The target is a glucosaminidase domain-containing protein from Tistrella mobilis. Its site combines several helices with loops bearing a tryptophan and an arginine, and the binder is a helical miniprotein of 63 residues.

Target sequence: MRLLVRVDTVPPALITAQAALESGWGRSRLAHEAHALFGERAWRLADGVMPLARKRGAAHVARAFPDITASVAAYVHNLNTHRAYAAFRRHRAEARLDGTLPDPLQLAGGLSAYSELGPRYVAKLRAMIRGVTRDDEMAQSEAPPPSGSGSDATISDQASS

Starting binder: DDEDEALDEVERELEEAIEKHGDKLALRVALQMLRAARSRGIGDDWKAPFLAIAREALREAER

Predicted starting complex, target first:
């Protein structure tokens, strides 16, 4: 079983919401200079980049990555291996036992340790997930179906428009 | 405007890269962030920095 590379085991809406939240939709200087899309920390300067606003004497720096692909891979690996995210993994396993796709809103409940904000971080993350999910559904529903056959196609319900 | 045209171009490039290279997570995240940011109308100051990130993800996929 290939647990570490299963992208379909972390819902895209959750990953996207965390990247948006942690990088300010890409505005973060650290996202550009260190590819730090997910706000991870490093405890040695060799593993990271000192933020401009970092107070002298802080025990950590922003974690740096060689590229964006490595940043995303490290994020997924962290969720799949770190002790702090055991509840995240348990929620995912419960969905598999029920035969359902993991719910990103439920999975977010296992991520309180991701930020010092704790439960407030979970609330912020859930709000972002709901928005990203709604925006993604709107984008998909605006695309025409690939097999559209013109005006004589059967329409299921015009009243819903 | 020029940034909106660049976002249109990058969105198309991300879609094409996903078809060409498979559903790589960095490409998927970049595309979903792009669409969500545009749909929400979160101003203009995210556009230039986001374009840099998305273009880097595209370059990585070609390697």
């Amino acid at each position: 079983m290939r647990l570490l590379v299963r992208v379909d085991t972390v819902p895209p809406a959750l990953i996207t919401a965390q990247a948006a939240l942690e990088s300010g939709w890409g505005r973060s200087r650290l996202a550009h200079e260190a590819h730090a899309l997910f706000g991870e920390r490093a405890w040695r300067l060799a593993d990271g980049v000192m933020p401009l606003a970092r107070k002298r004497g802080a025990a950590h720096v922003a974690r740096a990555f060689p590229d964006i692909t490595a940043s995303v891979a490290a994020y997924v690996h962290n969720l799949n291996t770190h002790r702090a995210y055991a509840a995240f993994r348990r929620h995912r396993a419960e969905a598999r036992l029920d035969g359902t796709l993991p719910d990103p809103l439920q999975l977010a409940g296992g991520l309180s340790a991701y930020s010092e904000l704790g439960p407030r971080y979970v609330a912020k993350l859930r709000a972002m997930i709901r928005g990203v999910t709604r925006d993604d559904e709107m984008a998909q529903s605006e695309a025409p179906p690939p097999s559209g056959s013109g005006s004589d196609a059967t329409i299921s319900d015009q009243a819903s428009s | 405007d020029d940034e909106d045209e660049a976002l249109d171009e990058v969105e198309r490039e991300l879609e094409e890269a996903i078809e060409k290279h498979g559903d790589k997570l960095a490409l998927r995240v970049a595309l979903q962030m792009l669409r969500a940011a545009r749909s929400r109308g979160i101003g203009d100051d995210w556009k230039a920095p986001f374009l840099a990130i998305a273009r880097e993800a595209l370059r990585e996929a070609e390697r």

The binder's second helix lies against target Ile15, Thr16 and Trp25, a loop meets target Arg27, and the third helix runs past target His32, Ile68 and Thr69. All structures and outcomes here come from computer prediction, with nothing measured in an assay.

Each mutant is compared with the parent, the best design so far, which changes only where stated. Replaced residues belong to the binder, and the partners they touch belong to the target.

Mutant 1 combines Leu25Phe and Met33Phe. The leucine rests on Ile15 and Val72, the methionine on Thr16, Ala19 and Trp25. Predicted affinity is far lower. No reliable binding arrangement emerges, perhaps because one or both rings are too bulky.

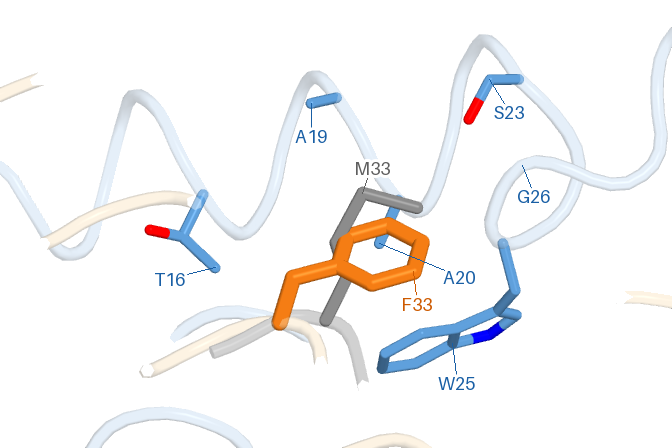
Met33Phe near target Thr16, Ala19 and Trp25, with the old side chain gray, the new one orange and target residues blue. The close-ups each come from a single predicted structure, whose polar contacts are dashed; the text goes by what most predictions agree on, which may be fewer bonds.

Mutant 2 carries Ala36Ser, Glu56Ser and Ala57Leu. Ala36 touches Trp25, while Glu56 contacts Ile68 and Ala57 grazes it. The set is predicted to be very harmful. Ser36 adds a hydrogen bond to Asp135 and Leu57 reaches Ile68, but Ser56 loses steady contact and binder Ile42 loses its backbone bond to Arg27. The losses may outweigh the gains.

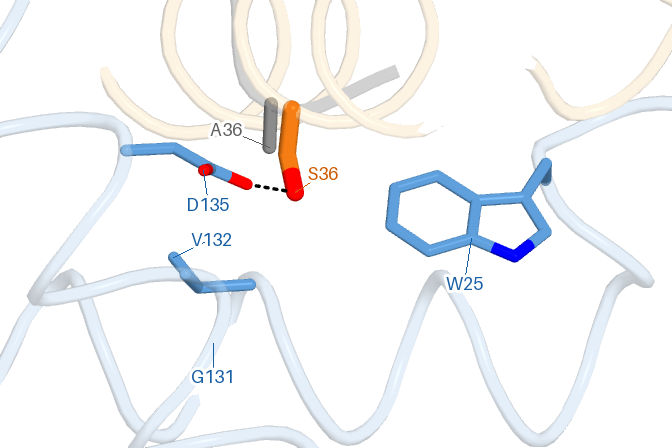
Ala36Ser beside target Trp25 and Asp135.

Mutant 3 makes Ala37Gln against Trp25, Pro49Leu against Arg27 and His32, and Glu60Trp. Glu60, though close to negatively charged Asp67, hydrogen-bonds to Thr69 and the backbone of Ile68 and Thr69. This mutant comes out far behind in the prediction. Its placement is uncertain, leaving no contacts to interpret.

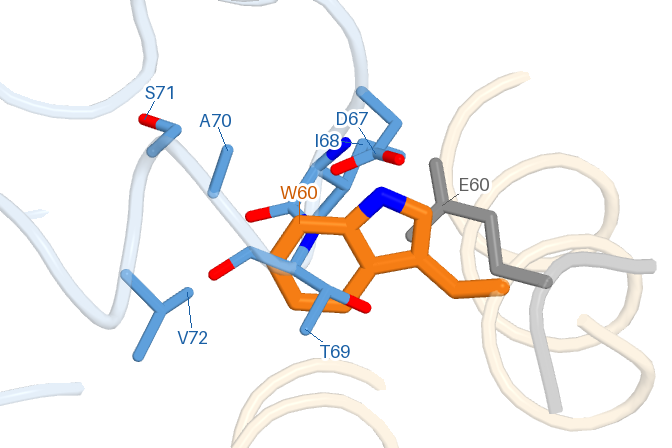
Glu60Trp overlaid on the parent's pose, near target Asp67, Ile68 and Thr69.

Mutant 4 pairs Ala37Gly with Ala52Glu. Ala37 lies against Trp25, and Ala52 scarcely reaches His32. The pair is predicted to boost binding. Gly37 only brushes Trp25, while Glu52 rests against His32 and hydrogen-bonds to it. That bond is a plausible cause, although neither replacement is tested alone. This mutant becomes the parent.

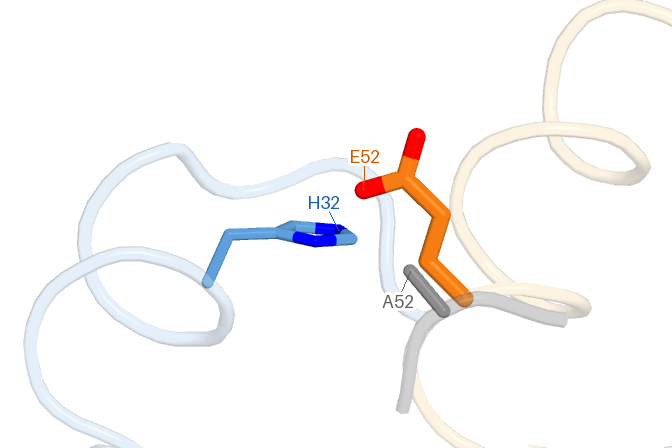
Ala52Glu beside target His32.

Mutant 5 has Ile53Leu and Ala57Ile. Ile53 sits among Gly26, His32 and Ile68, and Ala57 grazes Ile68. Predicted affinity is about the same. Leu53 adds Ala31 and Ile57 meets Ile68, but binder Ile42 loses its backbone bond to Arg27, so the changes may cancel.

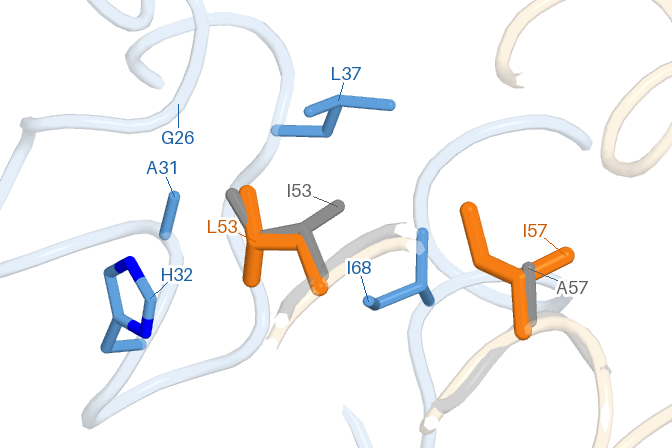
Ile53Leu and Ala57Ile near target His32 and Ile68, with the parent overlaid on the new pose.

Mutant 6 combines Ile42Ala, at the loop residue touching Trp25, with Glu52Gln and Ile53Val, both against His32. It is predicted to diminish binding. Ala42 leaves Trp25, Gln52 loses the hydrogen bond, and Val53 hardly reaches its neighbors. The shortened side chains probably leave gaps.

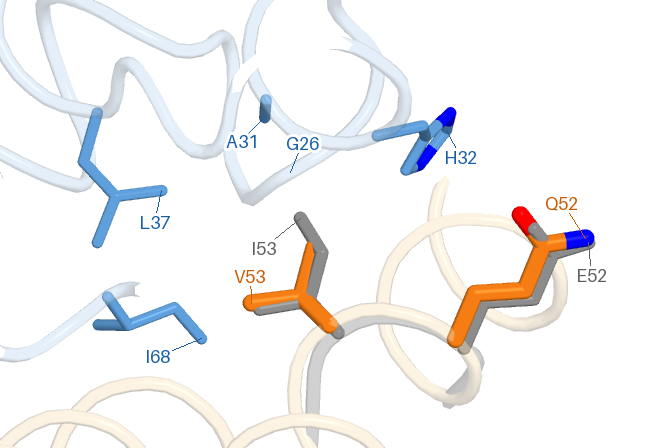
Ile53Val and Glu52Gln near target Gly26, His32 and Ile68.

Mutant 7 joins Leu25Phe to Val29Ala. Both old residues touch Ile15, and Val29 also meets Thr16. Predicted affinity is much lower, and the binder finds no dependable position. Phe25 is shared with mutant 1, which casts suspicion on it without isolating it.

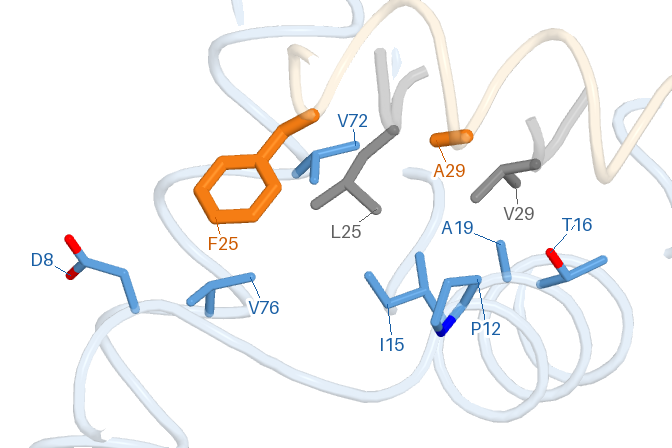
Leu25Phe and Val29Ala near target Ile15, Thr16 and Val72.

Mutant 8 introduces Gly37Glu at the edge of Trp25 and Glu60Met at the hydrogen bonds to Ile68 and Thr69. The pair is predicted to be very harmful. No convincing complex forms; methionine cannot reproduce those bonds, and Glu37 may crowd the tryptophan.

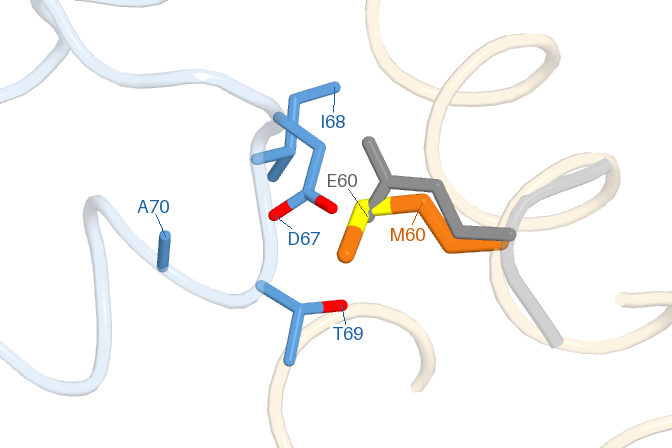
Glu60Met overlaid on the parent's pose, near target Ile68 and Thr69.

Mutant 9 makes Val29Pro against Ile15 and Thr16, Ile42Glu against Trp25, and Pro49Glu against Arg27. It falls far behind in the prediction, without a trustworthy placement. Proline may disrupt the second helix, and a charge may suit Trp25 poorly.

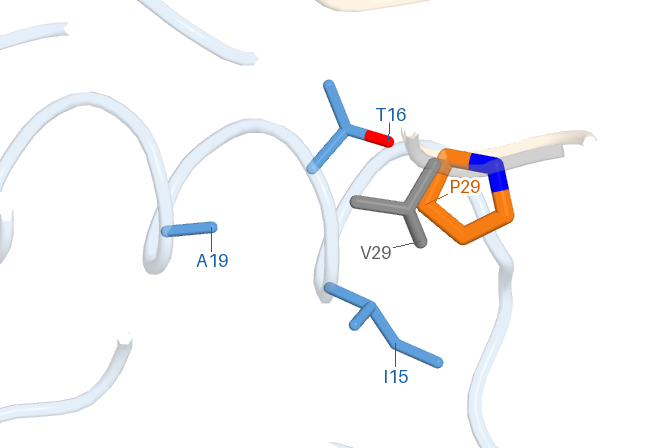
Val29Pro overlaid on the parent's pose, near target Ile15, Thr16 and Ala19.

Mutant 10 carries Ser39Ala, Ile53Phe and Glu60Asp. Ser39 hydrogen-bonds to Asp135, while Ile53 and Glu60 both contact Ile68. Predicted affinity drops steeply, and the binder's position is unresolved. A lost hydroxyl, an oversized ring or a shortened acid could each contribute.

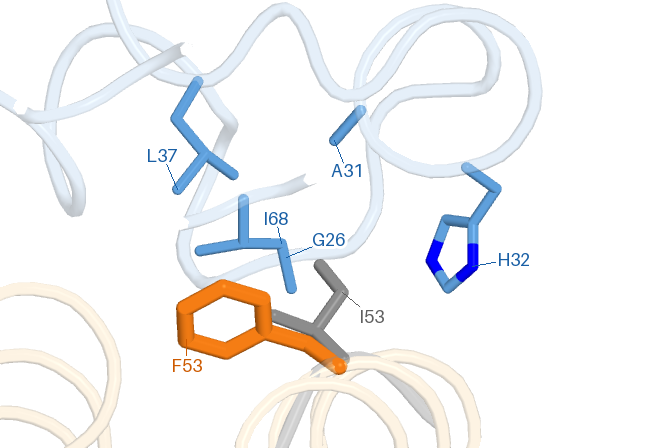
Ile53Phe overlaid on the parent's pose, near target His32, Leu37 and Ile68.

Mutant 11 combines Gln32Asp, Ala57Thr and Glu60Ser. Gln32 touches Pro12 and hydrogen-bonds to Thr16; the other two border Ile68. The set is predicted to be harmless, with no clear gain. Asp32 still touches Thr16, Thr57 meets Ile68, and Ser60 hydrogen-bonds to Thr69. In this company, a small hydroxyl can apparently stand in for Glu60.

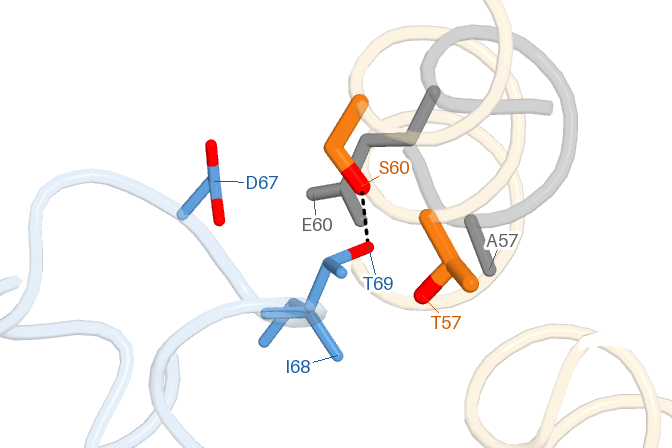
Glu60Ser and Ala57Thr beside target Asp67, Ile68 and Thr69.

Mutant 12 makes Leu25Glu, against Ile15 and Val72, and Phe50Ile, where the ring skims Trp25. It is predicted to diminish binding greatly. Ile50 settles against Trp25, and Glu25 keeps both nonpolar neighbors, where burying a charge is probably costly.

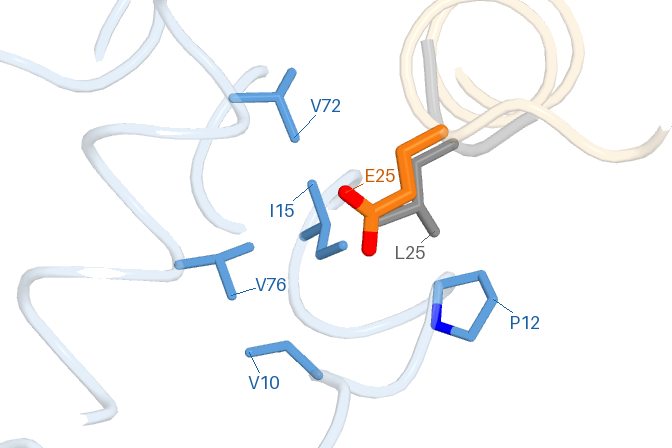
Leu25Glu near target Ile15 and Val72.

Mutant 13 pairs Met33Tyr with Asp45Glu. Met33 contacts Thr16, Ala19, Ala20 and Trp25, and Asp45 forms a salt bridge with Arg27. Predicted affinity is far lower. Tyr33 adds hydrogen bonds to Ser23 and the Gly26 backbone, but Arg27 loses both the salt bridge and its bond to binder Ile42. The loop's grip may matter more than the new bonds.

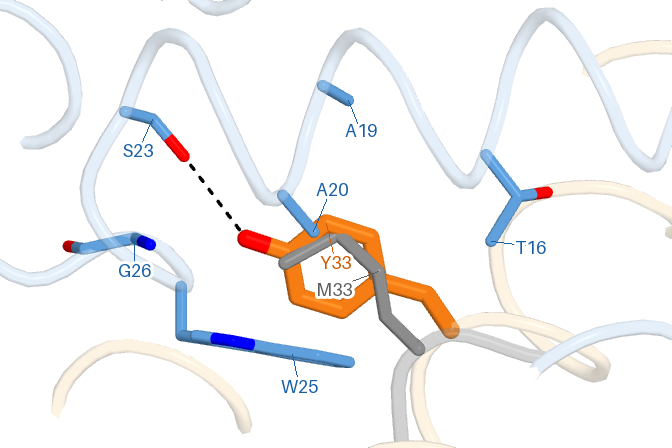
Met33Tyr near target Ser23, Trp25 and Gly26.

Mutant 14 has Arg35Asn, Arg40Glu and Ile42Leu. Arg35 touches Ala139, Arg40 and Ile42 touch Trp25, and Arg40 also pairs with Asp135 near positively charged Arg134. The prediction puts it far behind. Glu40 pairs with Arg134 but leaves Trp25 and sits near like-charged Asp135, seemingly trading one repulsion for another. Asn35 makes little contact, and Leu42 lacks the backbone bond to Arg27.

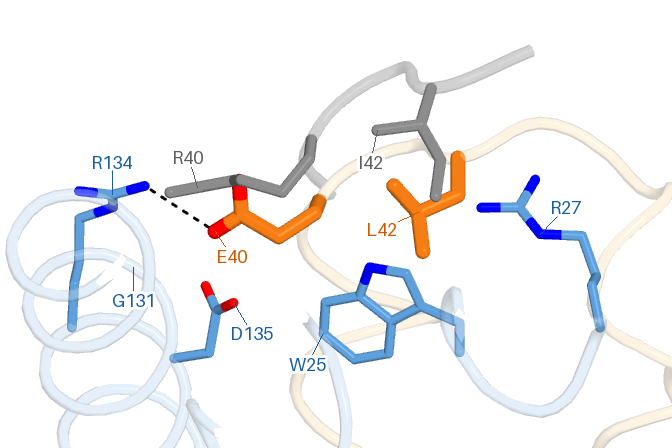
Arg40Glu and Ile42Leu near target Trp25, Arg134 and Asp135.

Mutant 15 makes Ala26Ile at the fringe of Ile68, Thr69 and Val72, Ile42Phe against Trp25, and Glu60Lys against Asp67, Ile68 and Thr69. It is predicted to be very harmful. Ile26 makes little contact, Phe42 touches Trp25 and Arg27, and binder Met33 loses Trp25. Lys60 gives up the hydrogen bonds without pairing with Asp67, a likely part of the cost.

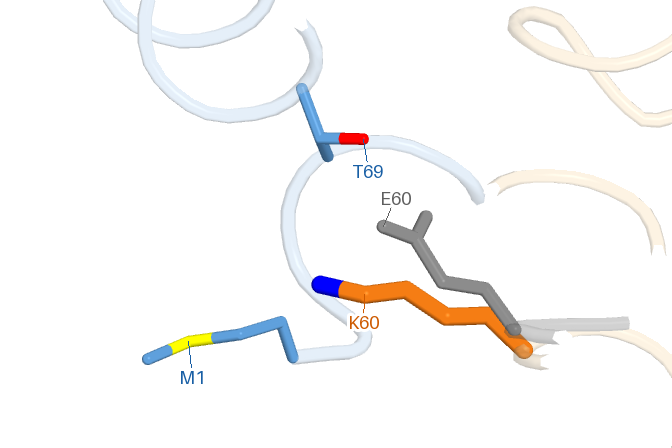
Glu60Lys near target Met1 and Thr69, with the parent overlaid on the new pose.

Mutant 16 combines Met33Trp, between Thr16 and Trp25, with Glu60Gln, at the bonds to Ile68 and Thr69. Predicted affinity falls sharply. Trp33 trades Thr16 and Ala20 for Gly26 and Leu37, and Gln60 loses its hydrogen bonds. Either shift could be responsible.

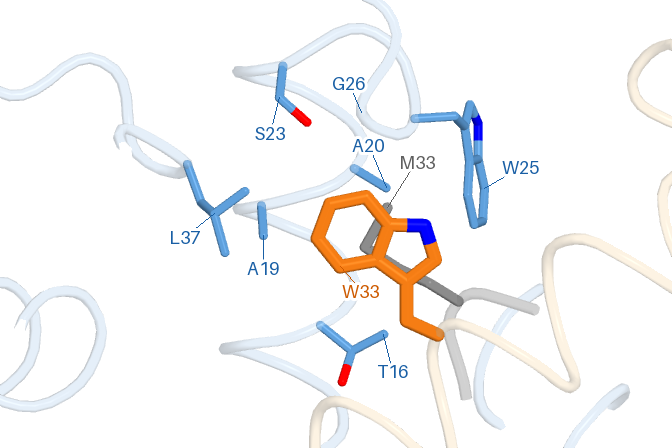
Met33Trp near target Ala19, Trp25, Gly26 and Leu37.

Mutant 17 carries Leu25Ile, Arg40Met and Ile42Val. Leu25 touches Ile15 and Val72, and the other two touch Trp25, with Arg40 also near Arg134 and Asp135. The set is predicted to be helpful. Ile25 and Val42 preserve their contacts, while Met40 lies against Trp25, Gly131 and now Met128. Nonpolar packing without repulsion from Arg134 may repay the lost salt bridge, though the credit cannot be divided. This mutant becomes the parent.

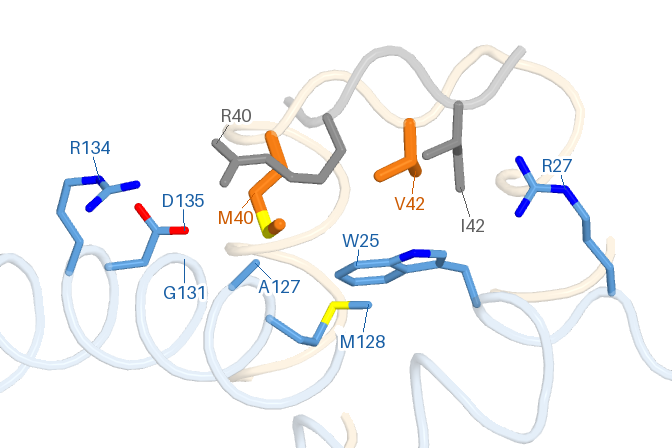
Arg40Met and Ile42Val near target Trp25, Met128 and Arg134.

Mutant 18 pairs Asp2Glu, which has no steady partner, with Glu56Gln, against His35 and Ile68. Predicted affinity is essentially unchanged. Gln56 hydrogen-bonds to His35 and the His32 backbone, but binder Glu52 loses its bond to His32, suggesting an even exchange.

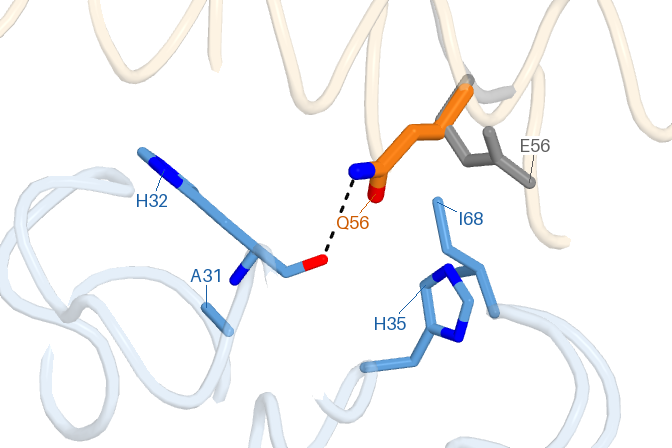
Glu56Gln near target His32, His35 and Ile68.

The best design is mutant 17, which carries Leu25Ile, Ala37Gly, Arg40Met, Ile42Val and Ala52Glu and comes out far ahead of the start in the prediction.

Final binder: DDEDEALDEVERELEEAIEKHGDKIALRVALQMLRAGRSMGVGDDWKAPFLEIAREALREAER

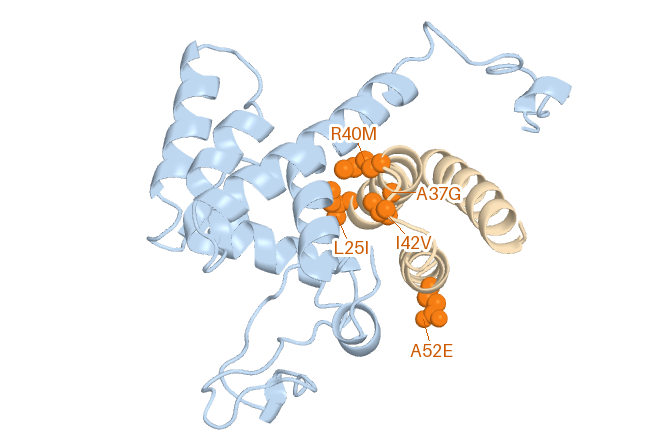
The final complex, with the target pale blue, the binder pale orange and side chains that differ from the start as orange spheres.

For this target, the predictions favor moderately sized nonpolar side chains at the core of the interface. That means isoleucine or leucine at binder position 25 against target Ile15 and Val72, and at 53 against target Gly26 and His32. Around target Trp25, they favor methionine at binder positions 33 and 40, valine or isoleucine at 42, and a tiny residue at 37.

At the polar edges, they favor binder Ser39 facing target Asp135, Asp45 facing Arg27, Glu52 facing His32, and a residue at 60 that hydrogen-bonds to Thr69, either glutamate or, in one combination, serine.

They disfavor aromatic rings at binder positions 25, 33, 42 and 53, glutamate at 25, 37, 40 and 42, proline within the second helix, and shortening side chains until they lose contact. Because every mutant changes several residues, these preferences are inferences from combinations.